Substitutions in a nanobody against ABC-three component system middle component 7

The target was ABC-three component system middle component 7, from Eubacteriales Family XII. Incertae Sedis.

Target sequence: MIFPNKVTSYEQSVLSKLPVIIKEIHKGELSIFTLYELTKSHFEEINEFVFALDVLFLLDVIDGIEGDYIHVEADK

Starting nanobody, numbered sequentially along the chain: QVQLVESGGGLVQAGGSLRLSCAASERISNFGVMGWFRQAPGKEREFVAAIIIVVDRTDYADSVKGRFTISRDNNKNTISLQMNSLKPEDTAVYYCAAGFYPLFMRSREFYDHWGQGTQVTVSS

In silico complex, binder last:
């Protein structure tokens, strides 16, 4: 548990939802908006999706953001 | 209520150095990320540097990379910004900030807590 309140409640469910995001980002670099539109049916709300992106960033699945685009290291 | 208090600002000649410090009223490990932003007169507040608290990972604006170094001290609940090779264009009010979203560490909108700022003036 790293973050309090609403963010903390997302930890209990978000791990099962990470593969949905990973599948889409492996197809190519996407804007955050496009990624959310493709995956939003799997999330209760946009803040859960944002938290999931941060988990992937801390796990080094996502390298960062440039503009509104998510960067992923090519050989991962 | 989280309070962040900056110190170490002042007047310095171009080429000089300053070290800013930011004291937090609670453990800095409670945050995902802490960082420094700056605002020059007539400009928007801009990203300078950030540190991801849990993994000790840093990022810098291109304009300061190689000259500025962000660091933390968990025991003192502080972060610091060592500013070397200062230029007149580094003149600004420097703000300490803390938030919970490391992926968005360059975006001021994702920081929840801000200090009052400390003035840095670099004369030629």
């Amino acid at each position: 548990m790293i973050f309090p309140n609403k963010v903390t409640s997302y930890e209990q469910s978000v791990l099962s939802k990470l593969p949905v995001i990973i599948k889409e980002i492996h197809k190519g670099e996407l804007s955050i908006f496009t990624l959310y539109e493709l995956t939003k049916s799997h999330f209760e709300e946009i803040n859960e999706f944002v938290f999931a992106l941060d988990v992937l960033f801390l796990l080094d699945v996502i390298d960062g953001i440039e503009g509104d685009y998510i960067h992923v290291e090519a050989d991962k | 209520q989280v309070q962040l208090v900056e110190s170490g600002g002042g007047l310095v000649q171009a080429g000089g150095s300053l070290r800013l410090s930011c004291a937090a009223s609670e453990r800095i490990s409670n945050f995902g990320v802490m960082g420094w932003f700056r605002q020059a007169p007539g400009k928007e507040r801009e990203f300078v540097a950030a540190i991801i608290i849990v993994v000790d990972r840093t990022d810098y604006a291109d304009s300061v990379k190689g000259r500025f170094t962000i660091s933390r001290d968990n025991n003192k609940n502080t972060i610091s910004l060592q500013m070397n090779s200062l230029k007149p264009e580094d003149t600004a009010v420097y703000y300490c900030a803390a938030g919970f979203y490391p992926l968005f560490m360059r975006s001021r909108e994702f920081y929840d807590h801000w200090g009052q700022g400390t003035q840095v003036t670099v004369s030629s």

All structures and binding outcomes here were predicted from models of the complex, not measured.

The first mutant changed G to N at position 32 in CDR1, plus I to L at 52 and R to N at 57 in CDR2. G32 had no steady contact, I52 lay against target F57, and R57 formed a salt bridge with target D60. With these introduced, predicted binding declined. The model could not place the mutant reliably. Losing the charge pair may have mattered, but no substitution was tested alone.

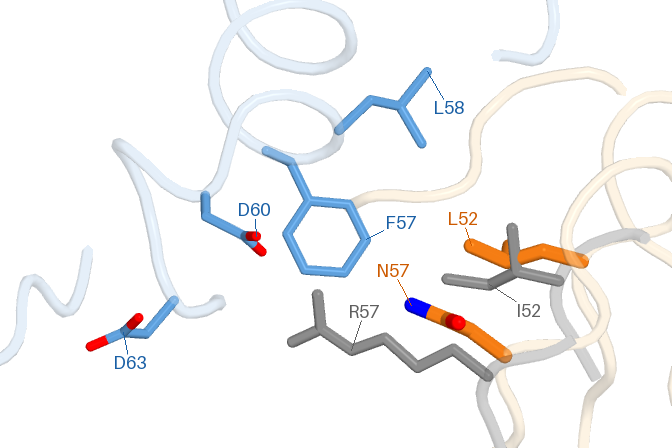
I52L and R57N near target F57, L58, D60 and D63, with old side chains gray, new ones orange and target residues blue. Dashes in these pictures mark polar contacts in a single prediction; a bond that most other predictions lack is treated as absent in the text.

In CDR3, Y to H at position 101 replaced a ring resting on target V50 and D54. This strengthened the modelled interaction, and the mutant became the working design. H101 kept both contacts and added a hydrogen bond to D54, probably because its smaller ring put a donor within reach of the carboxylate.

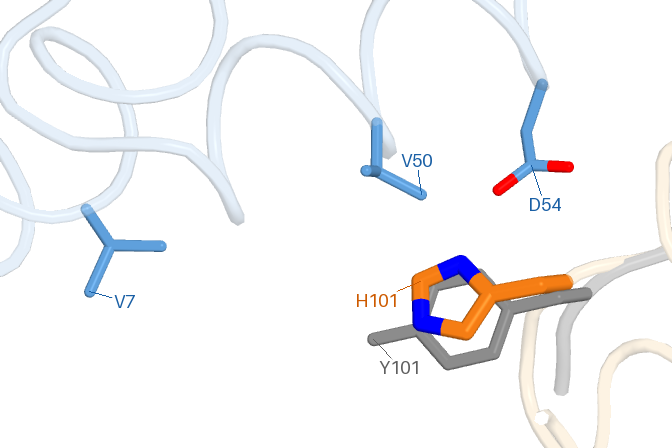
Y101H with target V7, V50 and D54.

L to W at position 103 altered a CDR3 residue that touched target L53, D54, F57, G64 and I65 and hydrogen-bonded to D54 through its backbone. Predicted engagement waned sharply, and L103 stayed. No dependable binding mode emerged, suggesting that the indole was too bulky for this enclosed spot.

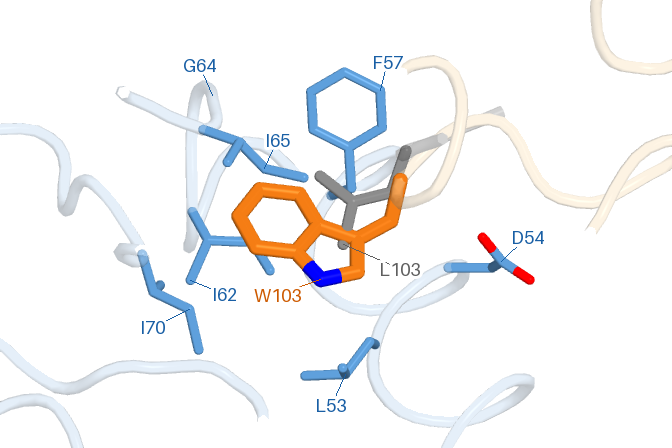
L103W among target L53, D54, F57, G64 and I65.

The next mutant combined I to W at position 53, H to Y at 101 and S to R at 107. Of the old residues, only H101 held steady contacts, with target V50 and D54. Binding dropped, per the model, so the mutant was set aside. W53 found no partner, R107 formed a salt bridge with target D68, and Y101 touched only V50. Losing the hydrogen bond to D54 was a plausible cause, consistent with the earlier comparison at 101.

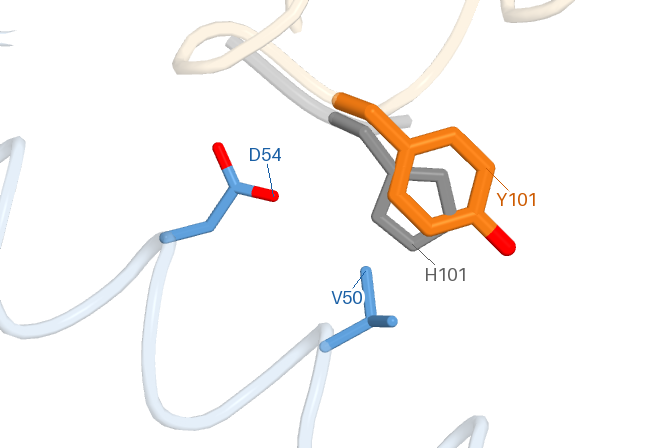
H101Y beside target V50 and D54.

F to Y at position 104 added a hydroxyl to a CDR3 ring nestled against target I32, V50 and I65. Modelled with the target, this mutant seemed a far weaker binder, and F104 remained. Y104 kept only I65, although binder I52 gained target L58. The hydrophobic patch probably could not accommodate a polar tip.

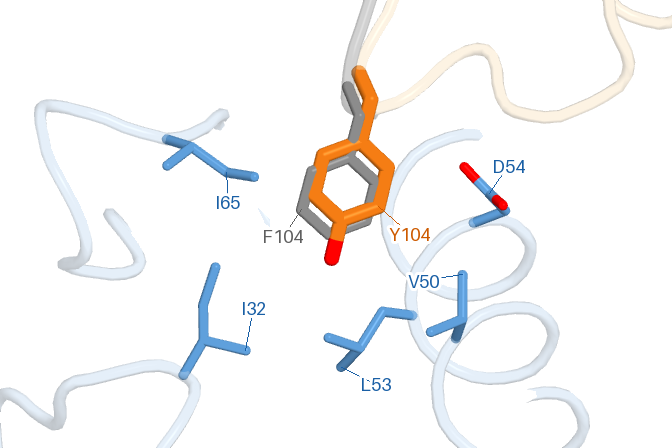
F104Y with target I32, V50, L53, D54 and I65.

F to E at position 100 put a charge where the CDR3 ring had just grazed target D54. The predicted result was essentially no change in binding, and it was not kept. E100 only brushed target M1 and D54, and binder I52 again reached target L58. The position appeared too peripheral to matter much.

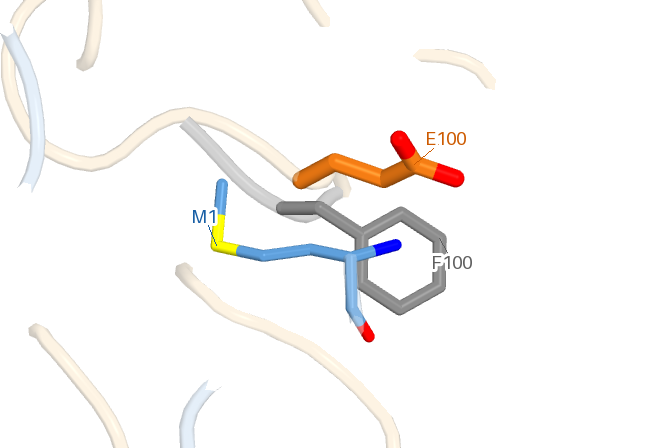
F100E near target M1.

L to A at position 103 came together with M to R at 105. L103 sat among target L53, D54, F57, G64 and I65, whereas M105 only skimmed F57. With the pair introduced, predicted binding improved, giving a new working design. A103 retained target D54 and F57, including the backbone hydrogen bond to D54, and formed a main-chain hydrogen bond with target I65. R105 lay on target F57 and hydrogen-bonded to the backbone of target D63.

Nearby, binder R106 gained a salt bridge with target E66, binder F104 traded target I32 for L53, and binder P102 lost target L58. The smaller residue at 103 may have let the loop settle against the target's strand, but neither substitution could be credited separately.

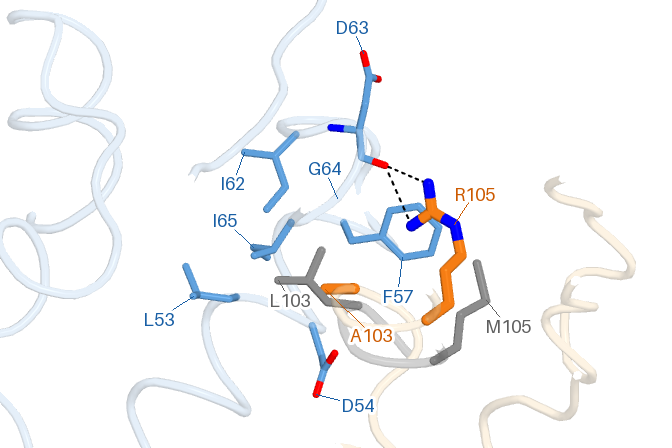
L103A and M105R with target L53, D54, F57, D63 and I65.

The following mutant carried V to I at positions 54 and 55 in CDR2, and F to R at 100. V54 had no steady partner, while V55 and F100 grazed target L58 and D54, respectively. The combination left the computed interaction about where it was and was not adopted. I54 remained unengaged, and I55 and R100 made the same marginal contacts.

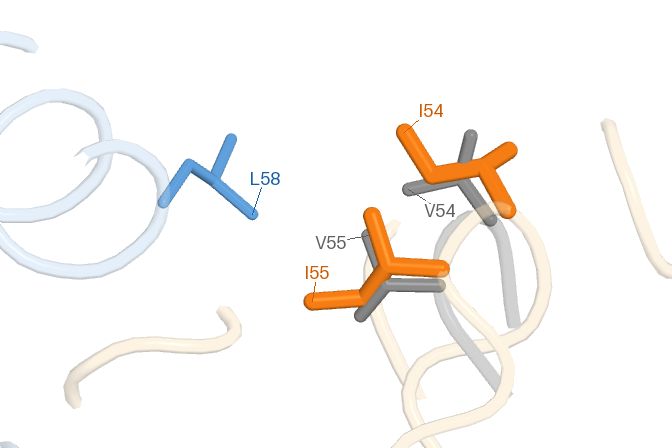
V54I and V55I near target L58.

V to I at position 55 and F to R at 100 were then tested as a pair, again replacing glancing contacts with target L58 and D54. Predicted engagement persisted essentially unchanged, as did the working design. Both contacts stayed faint. Neither charge at 100 had helped, probably because the side chain lay at the rim.

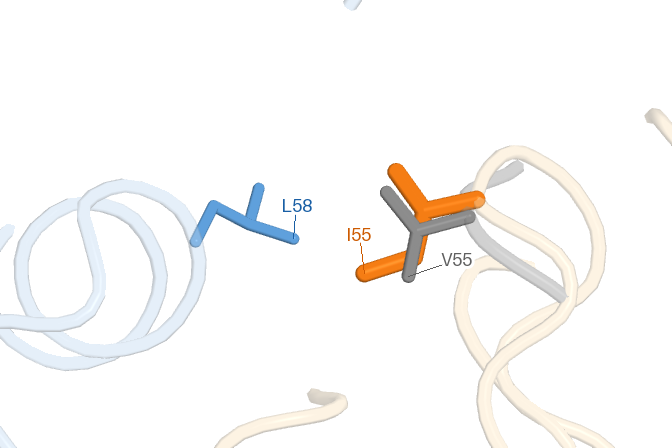
V55I beside target L58.

S to K at position 107 lengthened a CDR3 residue that scarcely reached target G67. Binding held roughly steady, per the model, and S107 stayed. K107 hydrogen-bonded to the G67 backbone, but such a bond may gain little when it competes with water and restrains a flexible side chain.

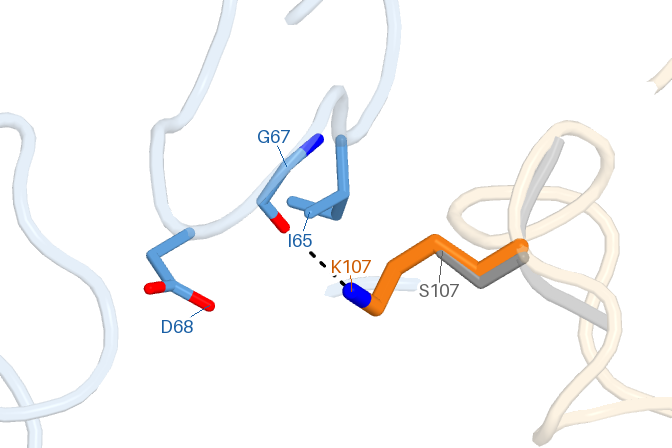
S107K with target I65, G67 and D68.

P to N at position 102 removed a CDR3 proline seated on target D54 and F57. The modelled mutant seemed a much weaker binder and was discarded. N102 kept those contacts, reached target L58 and added a backbone hydrogen bond to D54, so contacts did not explain the loss. Proline's rigidity may have held the loop in shape.

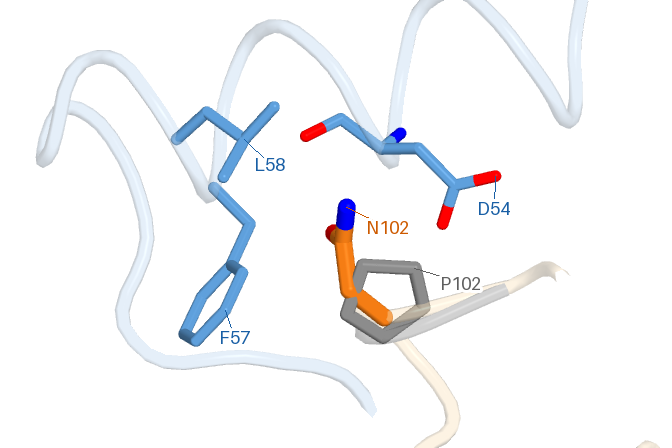
P102N against target D54, F57 and L58.

R to K at position 57 was paired with R to N at 106. Binder R57 now rested on target F57, and R106 formed its salt bridge with target E66. The predicted result was a loss of binding, and both arginines stayed. K57 formed a salt bridge with target D60, while N106 only brushed target I65 and E66. The new charge pair perhaps failed to repay the lost contacts.

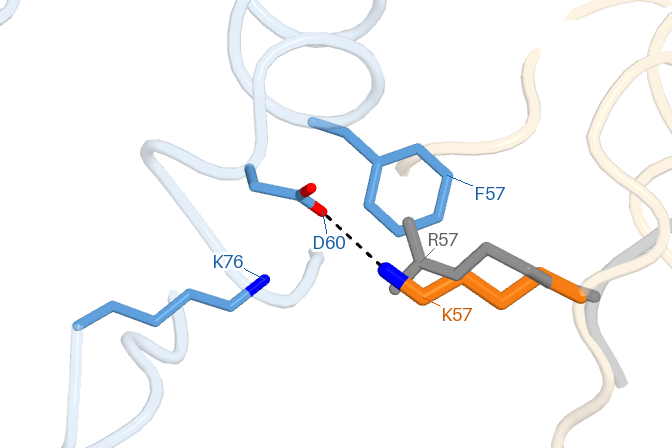
R57K with target F57, D60 and K76.

V to F at position 55 accompanied H to Y at 101. V55 grazed target L58, and H101 touched target V50 and hydrogen-bonded to target D54. With these introduced, predicted binding declined steeply, and neither was kept. F55 leaned on L58, while Y101 touched target F51 and D54 without the hydrogen bond. Binder P102 also lost target D54, and binder R105 lost target F57, suggesting that the larger rings together disturbed CDR3.

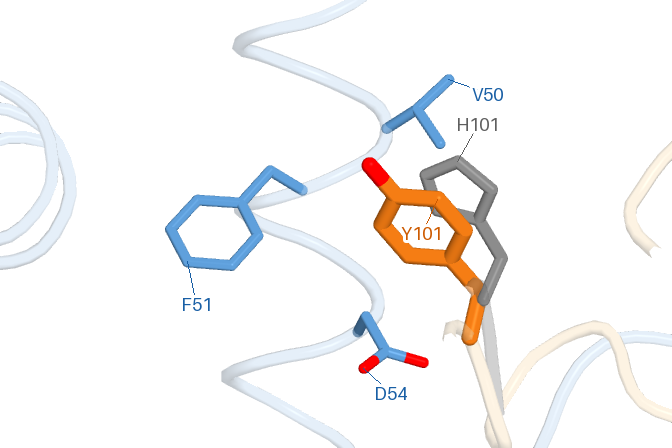
H101Y with target V50, F51 and D54.

F to M at position 104 replaced the ring lying on target V50, L53 and I65. This greatly weakened the modelled interaction, so F104 stayed. M104 held only I65, binder A103 picked up target L53, and binder R57 left target F57. Given the tyrosine result, the patch seemed to need a ring's shape as well as a nonpolar surface.

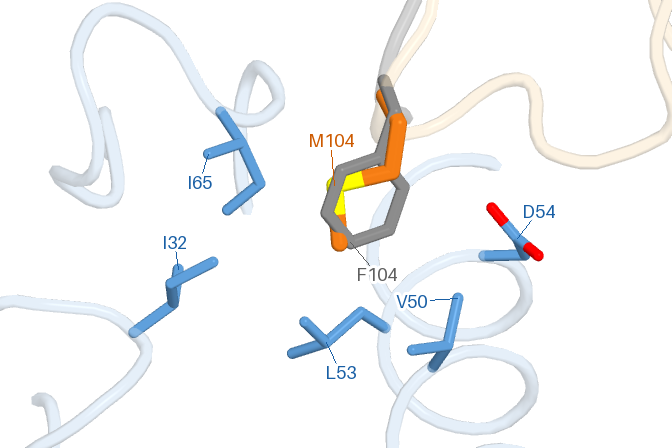
F104M with target I32, V50, L53, D54 and I65.

Another mutant joined G to N at position 32, V to I at 54 and S to K at 107. G32 and V54 lacked steady contacts, and S107 grazed target G67. Predicted engagement intensified, and this became the working design. I54 now met target L58, K107 hydrogen-bonded to the G67 backbone, and N32 stayed unengaged. Binder F104 gained target D54, while binder R57 lost target F57. The substitution at 107 had been neutral alone, and that at 54 had been part of a neutral mutant, so the gain may have required the combination or an indirect effect of N32.

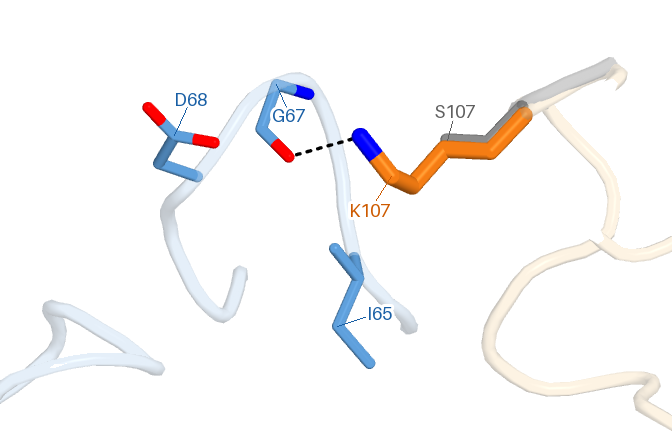
S107K beside target I65, G67 and D68.

H to K at position 101 was combined with P to M at 102. H101 touched target V50 and hydrogen-bonded to target D54, and P102 sat on target D54 and F57. Binding dropped heavily, per the model, and the working design stood. Despite its charge, K101 touched only V50. M102 kept proline's contacts and added target L58 and a backbone hydrogen bond to D54, but binder A103 lost target F57 and binder F104 lost D54. A loosened loop and the missing histidine bond could both have contributed.

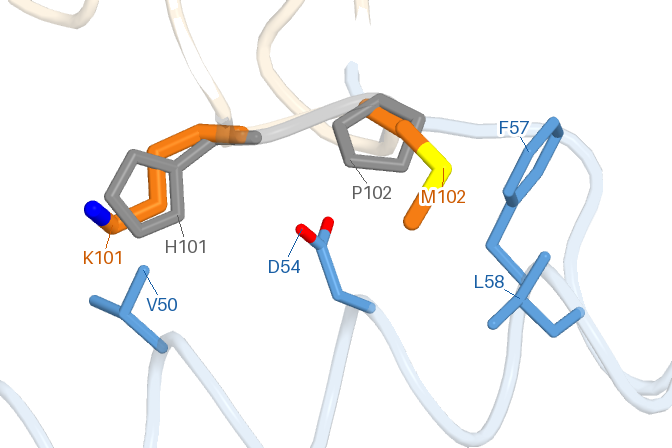
H101K and P102M with target V50, D54, F57 and L58.

P to S at position 102, A to W at 103 and K to Y at 107 were made together. P102 and A103 lay on target D54 and F57, with A103 hydrogen-bonded to target D54 and I65, and K107 to target G67. In the model this seemed a far weaker binder, and it was dropped. Its placement was unreliable, echoing the earlier tryptophan at 103, though all the substitutions remained suspect.

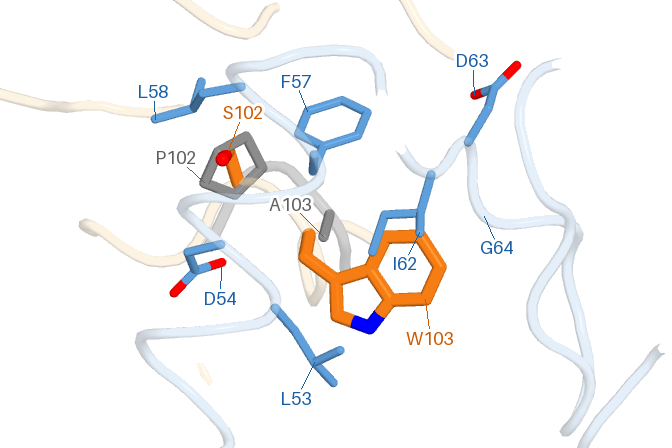
P102S and A103W among target L53, D54, F57, L58 and G64.

The best design overall carried N32, I54, H101, A103, R105 and K107. It was predicted to bind far better than the starting nanobody, with a confidently modelled interface.

Final sequence: QVQLVESGGGLVQAGGSLRLSCAASERISNFNVMGWFRQAPGKEREFVAAIIIIVDRTDYADSVKGRFTISRDNNKNTISLQMNSLKPEDTAVYYCAAGFHPAFRRKREFYDHWGQGTQVTVSS

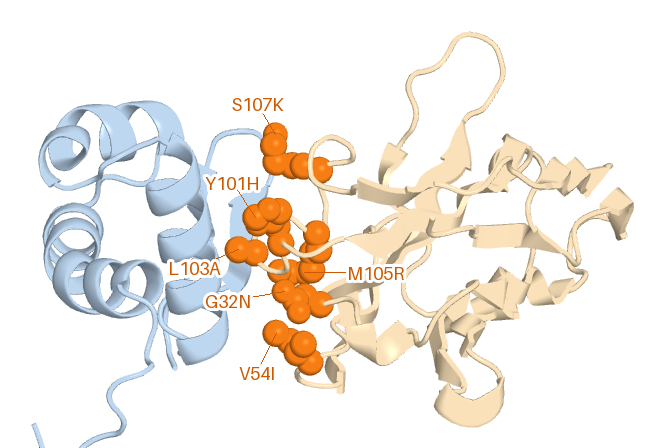
The whole final complex, with the target pale blue, the binder pale orange and side chains differing from the start as orange spheres.

The predictions favored a CDR3 fitted closely to the target's helix from V50 to L58 and its strand from D63 to E66. At the center, they preferred histidine at binder position 101 to hydrogen-bond with target D54, proline at 102, and phenylalanine at 104 against target V50, L53 and I65. Binder F110 also covered V50. A small residue at 103, paired with arginine at 105, went with hydrogen bonds to the strand's backbone.

Around that center, the favored design set binder R57 and R106 against target D60 and E66, binder K107 against the backbone of target G67, and binder I52 and I54 against target F57 and L58. Position 100 tolerated either charge without predicted benefit. The models argued against tryptophan at 103, tyrosine or methionine at 104, and giving up H101 or P102, even when the replacement made extra contacts.